# Reviewing an antibody Fv against a mycobacterial DUF5655 protein

The target was a DUF5655 domain-containing protein from Mycobacteriaceae, and the sequence used may represent just one domain of it. The site was an exposed strand edge with its neighbouring loops and helix, rich in arginine. All structures and outcomes described here are model predictions; none was measured experimentally.

Target sequence: MTVVDDWQRTCSEFRIEEIWTGVFASGFGEVGDGRSFSFHTEQHRLVVDIYRPRLAGPVPHDEDVVARGSRHLFEIDVTDERSLAAAVRDVVSGLTR

Starting Fv: VH: QVQLVQSGAEVKKPGSSVKVSCKASGGTGIFQVFSWVRQAPGQGLEWMGWILPYDGRTNYAQKFQGRVIITADESSNTAYMELNSLKSEDTAVYYCAKKEDDEDGYMVPLDLLDLDIWGQGTMVTVSS VL: DIVLTQTPLSLPVSLGDQASISCRSSQSVLEDDWLTNIHWYLQKPGQSPKLLIYKISDRASGVPDRFSGSGSGTDFTLKISRVEAEDLGVYFCSQVDEYLRITFGAGTKLELK

Predicted structure:
Amino acid sequence: MTVVDDWQRTCSEFRIEEIWTGVFASGFGEVGDGRSFSFHTEQHRLVVDIYRPRLAGPVPHDEDVVARGSRHLFEIDVTDERSLAAAVRDVVSGLTR
Amino acid sequence: QVQLVQSGAEVKKPGSSVKVSCKASGGTGIFQVFSWVRQAPGQGLEWMGWILPYDGRTNYAQKFQGRVIITADESSNTAYMELNSLKSEDTAVYYCAKKEDDEDGYMVPLDLLDLDIWGQGTMVTVSS
Amino acid sequence: DIVLTQTPLSLPVSLGDQASISCRSSQSVLEDDWLTNIHWYLQKPGQSPKLLIYKISDRASGVPDRFSGSGSGTDFTLKISRVEAEDLGVYFCSQVDEYLRITFGAGTKLELK
Repeated sequence: MTVVDDWQRTCSEFRIEEIWTGVFASGFGEVGDGRSFSFHTEQHRLVVDIYRPRLAGPVPHDEDVVARGSRHLFEIDVTDERSLAAAVRDVVSGLTR
Repeated sequence: QVQLVQSGAEVKKPGSSVKVSCKASGGTGIFQVFSWVRQAPGQGLEWMGWILPYDGRTNYAQKFQGRVIITADESSNTAYMELNSLKSEDTAVYYCAKKEDDEDGYMVPLDLLDLDIWGQGTMVTVSS
Repeated sequence: DIVLTQTPLSLPVSLGDQASISCRSSQSVLEDDWLTNIHWYLQKPGQSPKLLIYKISDRASGVPDRFSGSGSGTDFTLKISRVEAEDLGVYFCSQVDEYLRITFGAGTKLELK
């Protein structure tokens, strides 16, 4: 039996739970440390909100936002799921370092 | 190199209001958070509130809730702090301060709020 | 609001001494485990505060390596390995609470004996 299996059990991973591509792209997911996020496109930008862990209700409110970031879309193909997901991951990573 | 430049010193009577401005110059991102911190003579630092100009979200220390109004003009990169119903104990130096932007300049981690960049301070004296 | 308790409130030193300043947070780590960071500032006489250490132990740009931060949970320490004249002033810790409000400690005045 190895110790590696025990410590890996407690790690969470970044994941996008829902993603909708297009000109008005949006979605949400998990950072991996108990915080969730949502994203949407707005005025040629990808905007990402990071929410506090353990939300009081099912819908996050403005006061639940603990980090916010954006990135200009001119080099991001929001109709391509992999391109959009990579951009979302990059913004979330920058906000949670 | 970002700099915060504040409006000049003010002398006010009790019961009046003061509005201090804070202009950011240099390559700053659109999600700049401006904090206001005051320091009475010989005393420590007292955080008053912050504003995120992108969407106008504000957050105030409970002590100042109802007396302080923080606003921003995103187009001029300027934040304002207005303190109403002034008393002599409001005599202090008022600082604006912000976190230095990440390399992208578009990230605002509101859960850290380390204040790397400080204005020069604005002395507000409240006396009769 | 959280409370940051700094000790000592005054720390008399000689130049070249090692100095140690403590900051204790009232913020519970059981429910606020994502808010475990603190920051340290120095305010020299007649100047605006200056960030020294952020995220517990990361030195801000231009801060000499004689400054170090450590700690976890609710207990944090700033150390100066060899005090220089330019280090004199008031040191403040700060922390963000679960409502994203900033609290400062009361300050520790580092001064010559």

Numbering runs sequentially along each chain and follows no antibody scheme. Binder residues are marked VH or VL.

In the starting model, CDR-H3 lay along the target strand, with VH Tyr106, Val108 and Leu110 making backbone hydrogen bonds to target Ser70, Arg68 and Val66, respectively. The other CDRs gathered around this pairing. Each variant was compared with the parent sequence, the best design up to that point.

## VH Y54G

VH Tyr54, in CDR-H2, hydrogen-bonded to target Glu42. With glycine in its place, the variant scored level with the parent sequence and was not kept. The position lost steady contact, while VL Asp32 gained a salt bridge to target Arg54 and VL Trp34 met target Arg35. The tyrosine's bond was apparently dispensable, or offset by those gains.

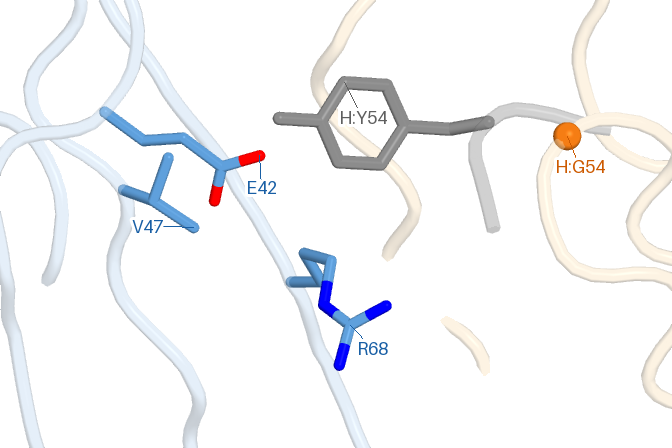
VH Y54G near target Glu42, Val47 and Arg68, with the old side chain in gray, the new residue in orange and the target's residues in blue. Only one of the repeated predictions is pictured each time, with dashes for its possible hydrogen bonds; the text counts only contacts that most of the models share.

## VH V108L

VH Val108 paired its backbone with target Arg68 in the middle of the CDR-H3 contact. Leucine came out far behind in the prediction, and no reliable binding pose emerged. Valine's branching close to the backbone favors an extended strand, and the longer leucine may have offered less of that preference while crowding the interface.

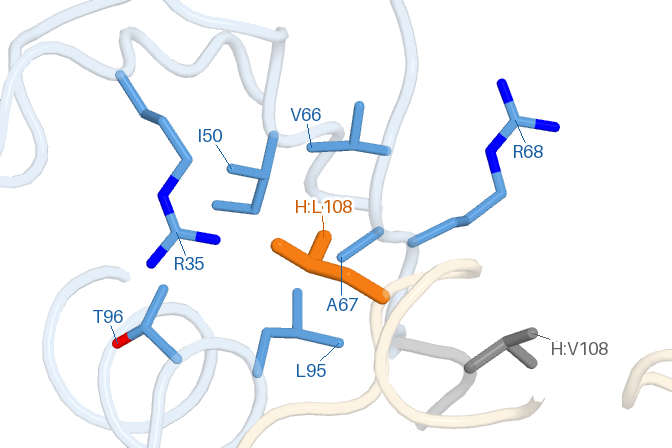
VH V108L laid onto the parent's pose, among target residues including Arg35, Ile50, Arg68 and Leu95.

## VL E31W

VL Glu31, in CDR-L1, made a hydrogen bond to target Arg54 through its backbone. The predicted effect of tryptophan was negative, and the placement of the Fv became uncertain. A backbone bond need not depend on the side chain, so the cost may have come from added bulk or from losing an acid near target Arg52 and Arg54.

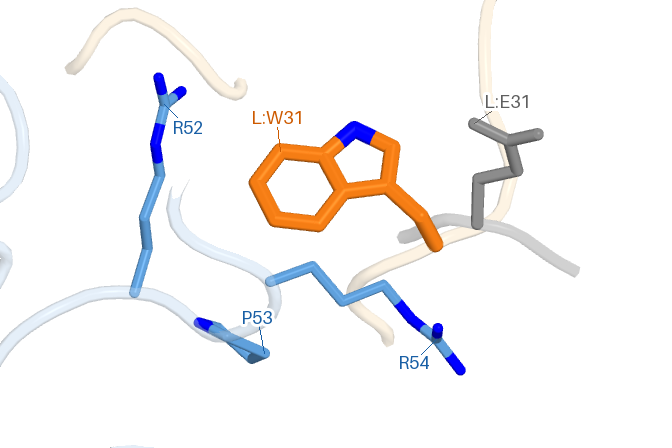
VL E31W beside target Arg52, Pro53 and Arg54.

## VL L100N

VL Leu100, in CDR-L3, rested against target Val66. The asparagine variant scored far below the parent sequence and could not be positioned with confidence. A polar amide was probably a poor replacement for a hydrocarbon covering a hydrophobic spot.

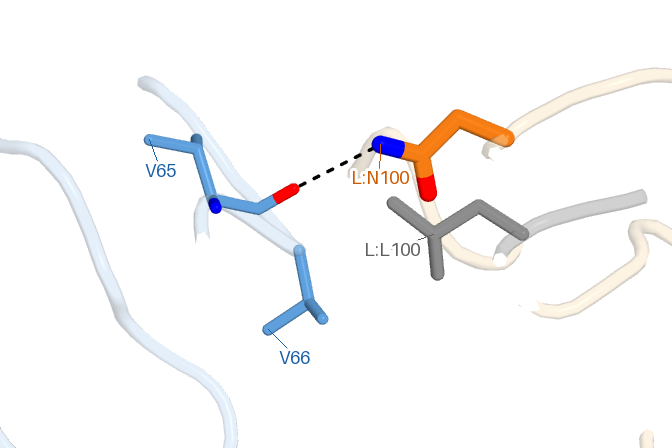
VL L100N next to target Val65 and Val66.

## VH Y106D

VH Tyr106 lay against target Arg45 and shared a backbone hydrogen bond with target Ser70. Aspartate came out ahead in the prediction, and this variant became the parent sequence. It kept the backbone bond and formed a salt bridge with Arg45. Pairing the arginine's charge seemed to suit this end of the strand better than covering it with a ring.

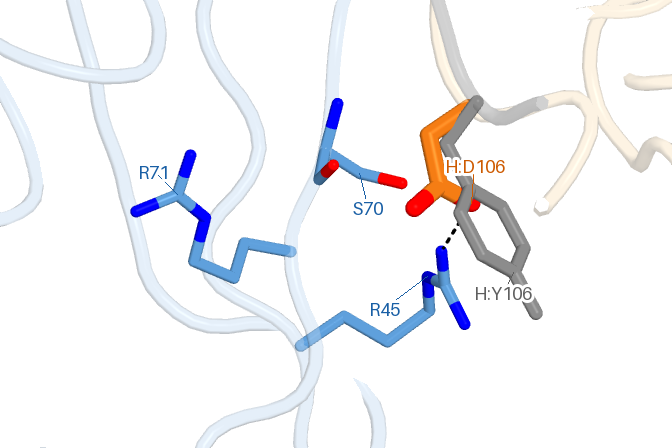
VH Y106D with target Arg45, Ser70 and Arg71.

## VH F31Y

VH Phe31, in CDR-H1, covered target Arg68, Gly69 and Ser70. Adding a hydroxyl to make tyrosine had a negative predicted effect. The ring kept its contacts and gained a hydrogen bond to Ser70, but VH Tyr54 lost its bond to target Glu42 and the packing it had on Arg68 in this parent. The hydroxyl may have unsettled the neighbouring loop, at a cost greater than the new bond repaid.

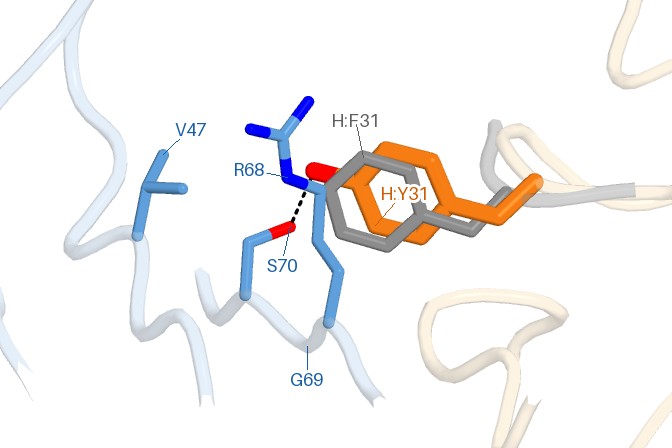
VH F31Y against target Arg68, Gly69 and Ser70.

## VH Y54E + VH L110S

VH Tyr54 touched target Glu42 and Arg68, while VH Leu110 met target Val66 through both backbone and side chain. The double variant came out far behind in the prediction, with no dependable pose. Glutamate could have repelled Glu42, and serine would have left Val66 less covered, but the two effects could not be separated.

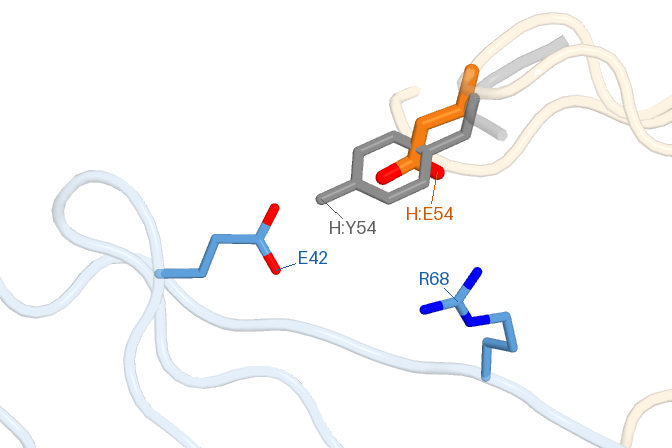
VH Y54E, from the double variant laid onto the parent's pose, near target Glu42 and Arg68.

## VL W34L + VL K55D

VL Trp34 spread across target Arg52, Pro53 and Val66, and VL Lys55, in CDR-L2, hydrogen-bonded to the backbone of target Arg97. Together the mutations scored below the parent sequence. Neither new residue held a steady contact, and the salt bridge from VH Asp111 to target Arg35 also disappeared. Leucine probably lacked the indole's reach, and an aspartate side chain cannot donate lysine's hydrogen bond; either could have contributed.

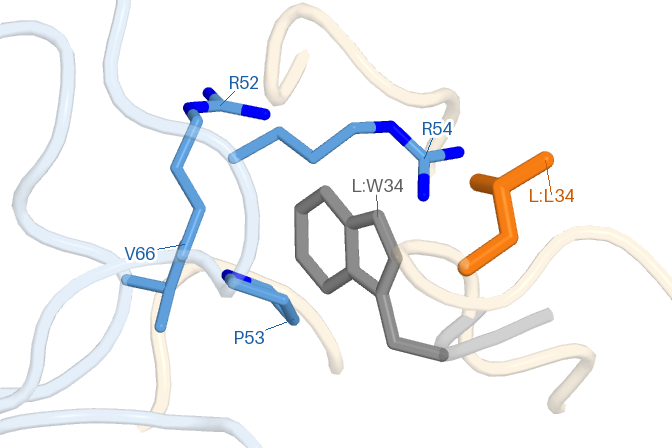
VL W34L beside target Arg52, Pro53, Arg54 and Val66.

## VH L52H

VH Leu52, in CDR-H2, only grazed target Arg68. For histidine, the predicted effect was strongly negative. Its own contact remained marginal, but VH Phe31 came away from target Arg68, Gly69 and Ser70. The leucine may have been supporting the arrangement of the surrounding loops, although the lost contacts alone did not clearly explain so large a drop.

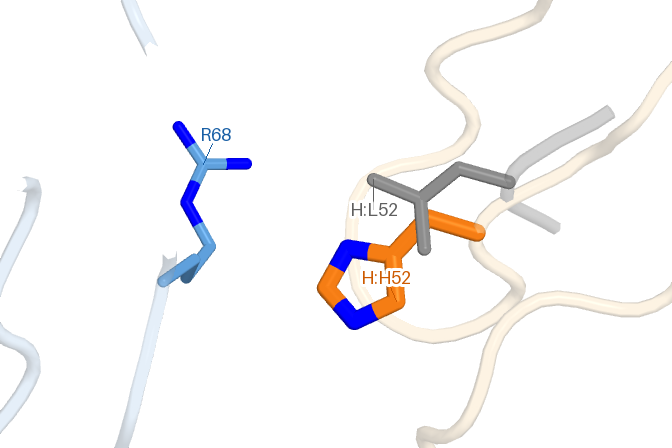
VH L52H near target Arg68.

## VH Y54W

VH Tyr54 bonded to target Glu42 and leaned on target Arg68. Tryptophan scored below the parent sequence. It stayed on Arg68 but made no bond to Glu42, and VL Lys55 lost its hold on the target Arg97 backbone. Since glycine had given up the Glu42 bond at no net cost, the larger ring shifting the Fv was the likelier explanation.

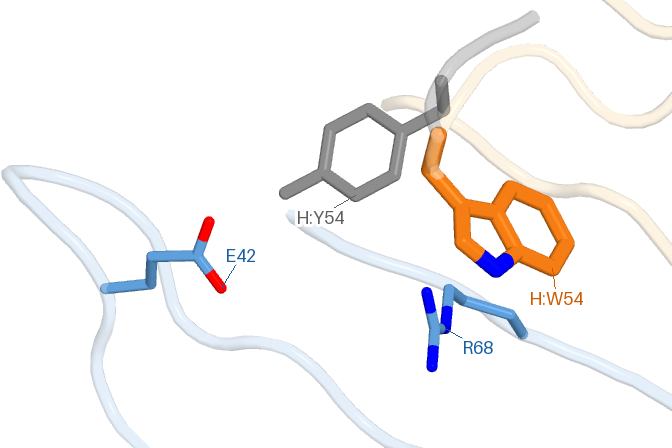
VH Y54W with target Glu42 and Arg68.

## VH L110G + VL E31R

VH Leu110 paired with and covered target Val66, whereas VL Glu31 made only slight contact with target Arg54 in this parent. The combination came out far behind in the prediction and yielded no trustworthy pose. Glycine would have removed packing and loosened the strand, while arginine brought positive charge toward a basic loop. Both variants that replaced VH Leu110 fared poorly, but each carried a second mutation.

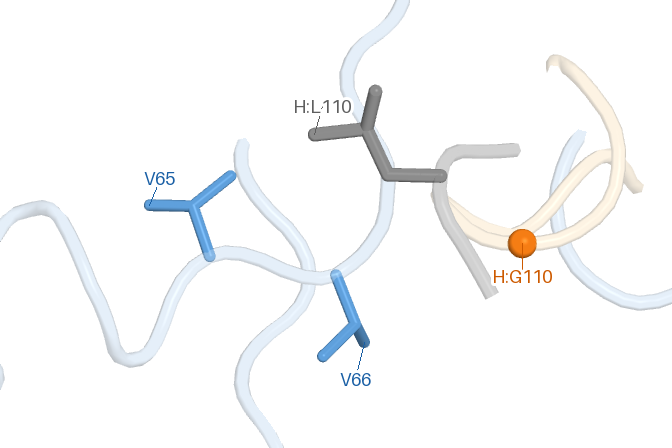
VH L110G, from the double variant laid onto the parent's pose, beside target Val65 and Val66.

## VH P109K

VH Pro109 sat within the paired stretch of CDR-H3, just brushing target Val66 and Ala67. The predicted effect of lysine was positive, and the variant became the parent sequence. Lysine lay along target Leu95 and hydrogen-bonded to the backbone of target Gly94 and Arg97. VH Val108 also gained packing on target Arg68, which VH Tyr54 left. The amine probably suited the free carbonyls at the end of the target's last helix, and removing proline may have eased the strand geometry.

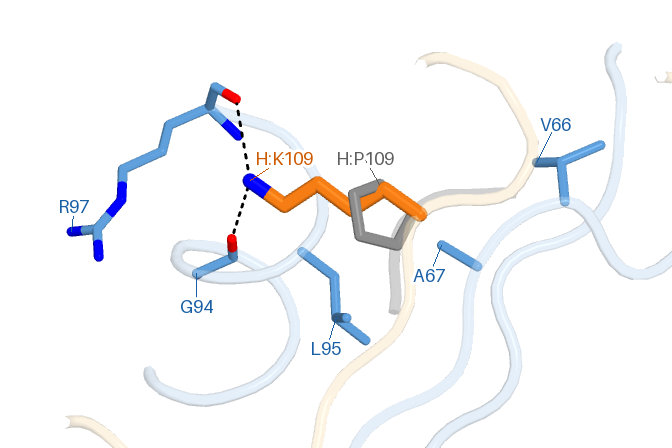
VH P109K among target Val66, Ala67, Gly94, Leu95 and Arg97.

## VH V108G

VH Val108 now met target Arg68 with its side chain as well as its backbone. Glycine scored far below the parent sequence. The backbone bond survived, but the packing was gone. Taken with the leucine result, this suggested that the position needed a compact, strand-favoring side chain.

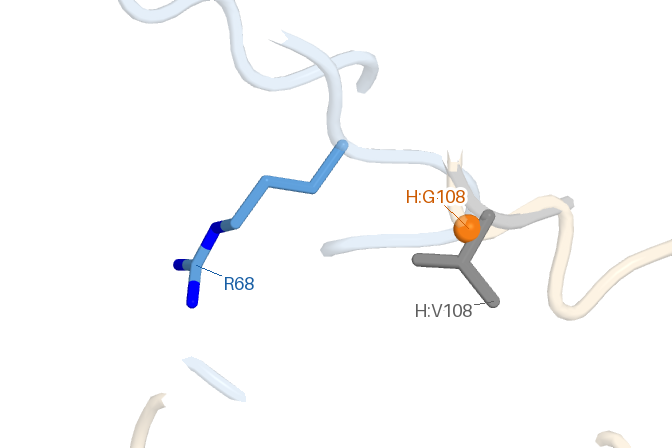
VH V108G next to target Arg68.

## VH Y54R + VH D111Y

VH Tyr54 hydrogen-bonded to target Glu42, and VH Asp111 formed a salt bridge with target Arg35. This pair came out ahead in the prediction and was carried forward as the parent sequence. VH Arg54 had no steady contact, while VH Tyr111 settled on target Ala67 and hydrogen-bonded to the target Leu95 backbone. VL Trp34 gained contact with Arg35; VH Ile30, Phe31 and Met107 lost packing on target Arg45, Ser70 and Gly94, respectively. A tyrosine bridging strand and helix was a plausible source of the gain, but neither mutation was tested alone.

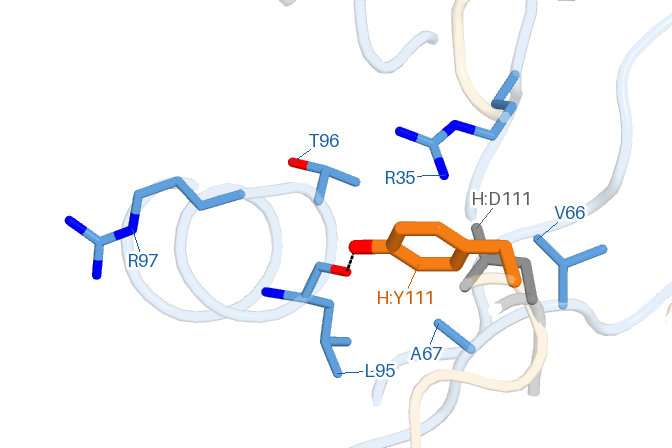
VH D111Y with target Arg35, Ala67, Leu95 and their neighbours.

## VH D55E

VH Asp55, in CDR-H2, formed a salt bridge with target Arg68. Glutamate made no appreciable difference to the prediction, so the parent sequence stayed. The longer acid kept the bridge and added packing on Arg68, and VH Met107 regained target Gly94. Charge seemed to matter more here than length.

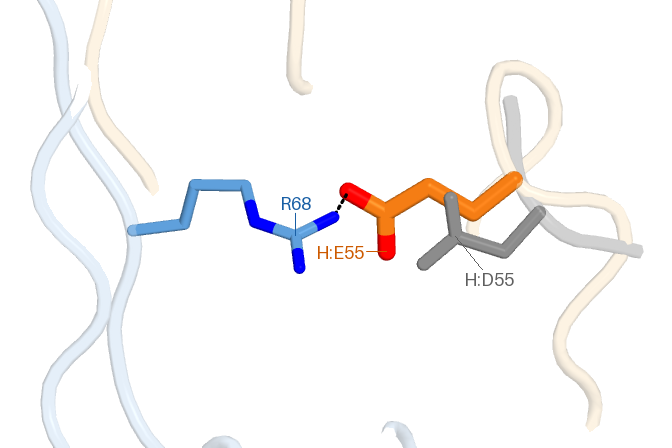
VH D55E beside target Arg68.

## VH F31M

VH Phe31 still lay over target Arg68 and Gly69. Methionine scored about even with the parent sequence and was not adopted. It made no steady target contact, which suggested that the ring's packing contributed little in this background.

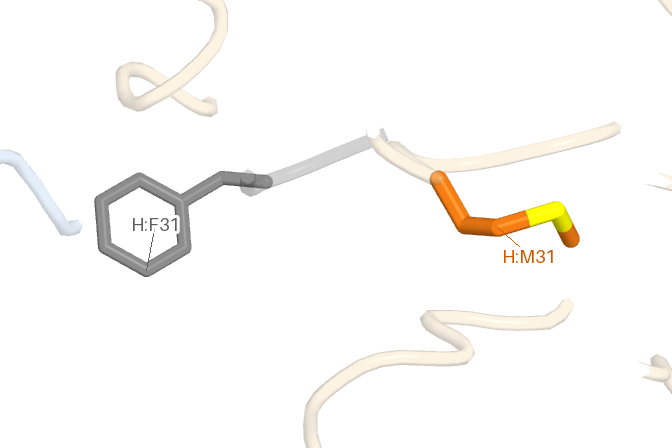
VH F31M with the parent laid onto the variant's pose, and no target residue close enough to be drawn.

## VL L100G

VL Leu100 continued to cover target Val66. Glycine came out behind in the prediction. The contact vanished, and gains elsewhere did not make up for it: VH Phe31 reached target Ser70, VH Tyr111 made a backbone bond with Val66, and VL Glu98 formed a salt bridge with target Arg52. As with asparagine, losing hydrophobic cover on Val66 was the likely cost.

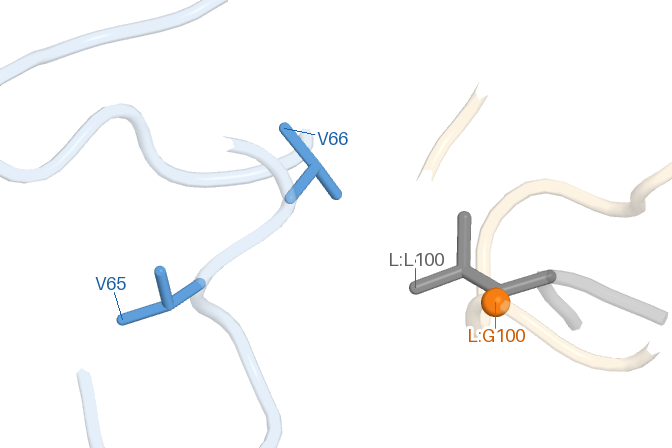
VL L100G near target Val65 and Val66.

## The resulting design

The best design carried VH Y54R + Y106D + P109K + D111Y, with VL unchanged. It scored far above the starting Fv in the prediction, and its interface was modelled with confidence.

Final Fv: VH: QVQLVQSGAEVKKPGSSVKVSCKASGGTGIFQVFSWVRQAPGQGLEWMGWILPRDGRTNYAQKFQGRVIITADESSNTAYMELNSLKSEDTAVYYCAKKEDDEDGDMVKLYLLDLDIWGQGTMVTVSS VL: DIVLTQTPLSLPVSLGDQASISCRSSQSVLEDDWLTNIHWYLQKPGQSPKLLIYKISDRASGVPDRFSGSGSGTDFTLKISRVEAEDLGVYFCSQVDEYLRITFGAGTKLELK

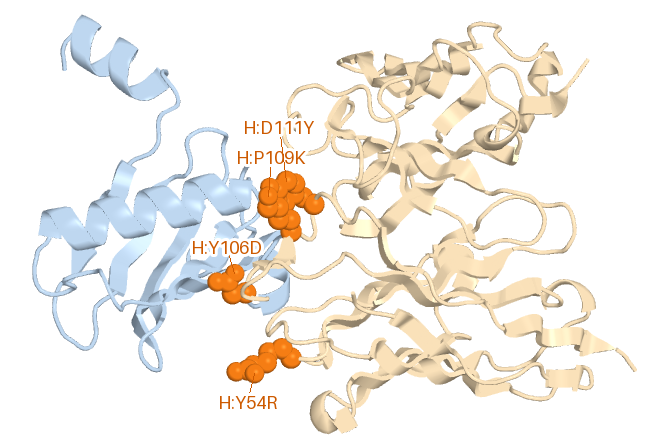
The final complex, with the target in pale blue, the binder in pale orange and the side chains that differ from the start as orange spheres.

## What this target wants from a binder

The predictions favored an extended CDR-H3 paired backbone to backbone with target Val66, Arg68 and Ser70. Along it, they preferred an acid at VH 106 facing target Arg45, a compact valine at VH 108, and a lysine at VH 109 reaching the end of the target helix. Tyrosine at VH 111 fitted between target Ala67 and Leu95, though it was only assessed together with VH Y54R.

Around the strand, the models favored hydrophobic cover on target Val66. The evidence was direct for VL Leu100 and came only from double variants for VH Leu110 and VL Trp34. Either acid served at VH 55 opposite target Arg68. VH Arg57 bonded to the backbone of target Asp62, Glu63 and Val65 but was never varied.

The predictions argued against leucine or glycine at VH 108, asparagine or glycine at VL 100, histidine at VH 52, and tryptophan at VH 54 or VL 31. VH 31 tolerated methionine but fared worse with tyrosine despite an extra hydrogen bond, so a new contact was best judged together with what it displaced.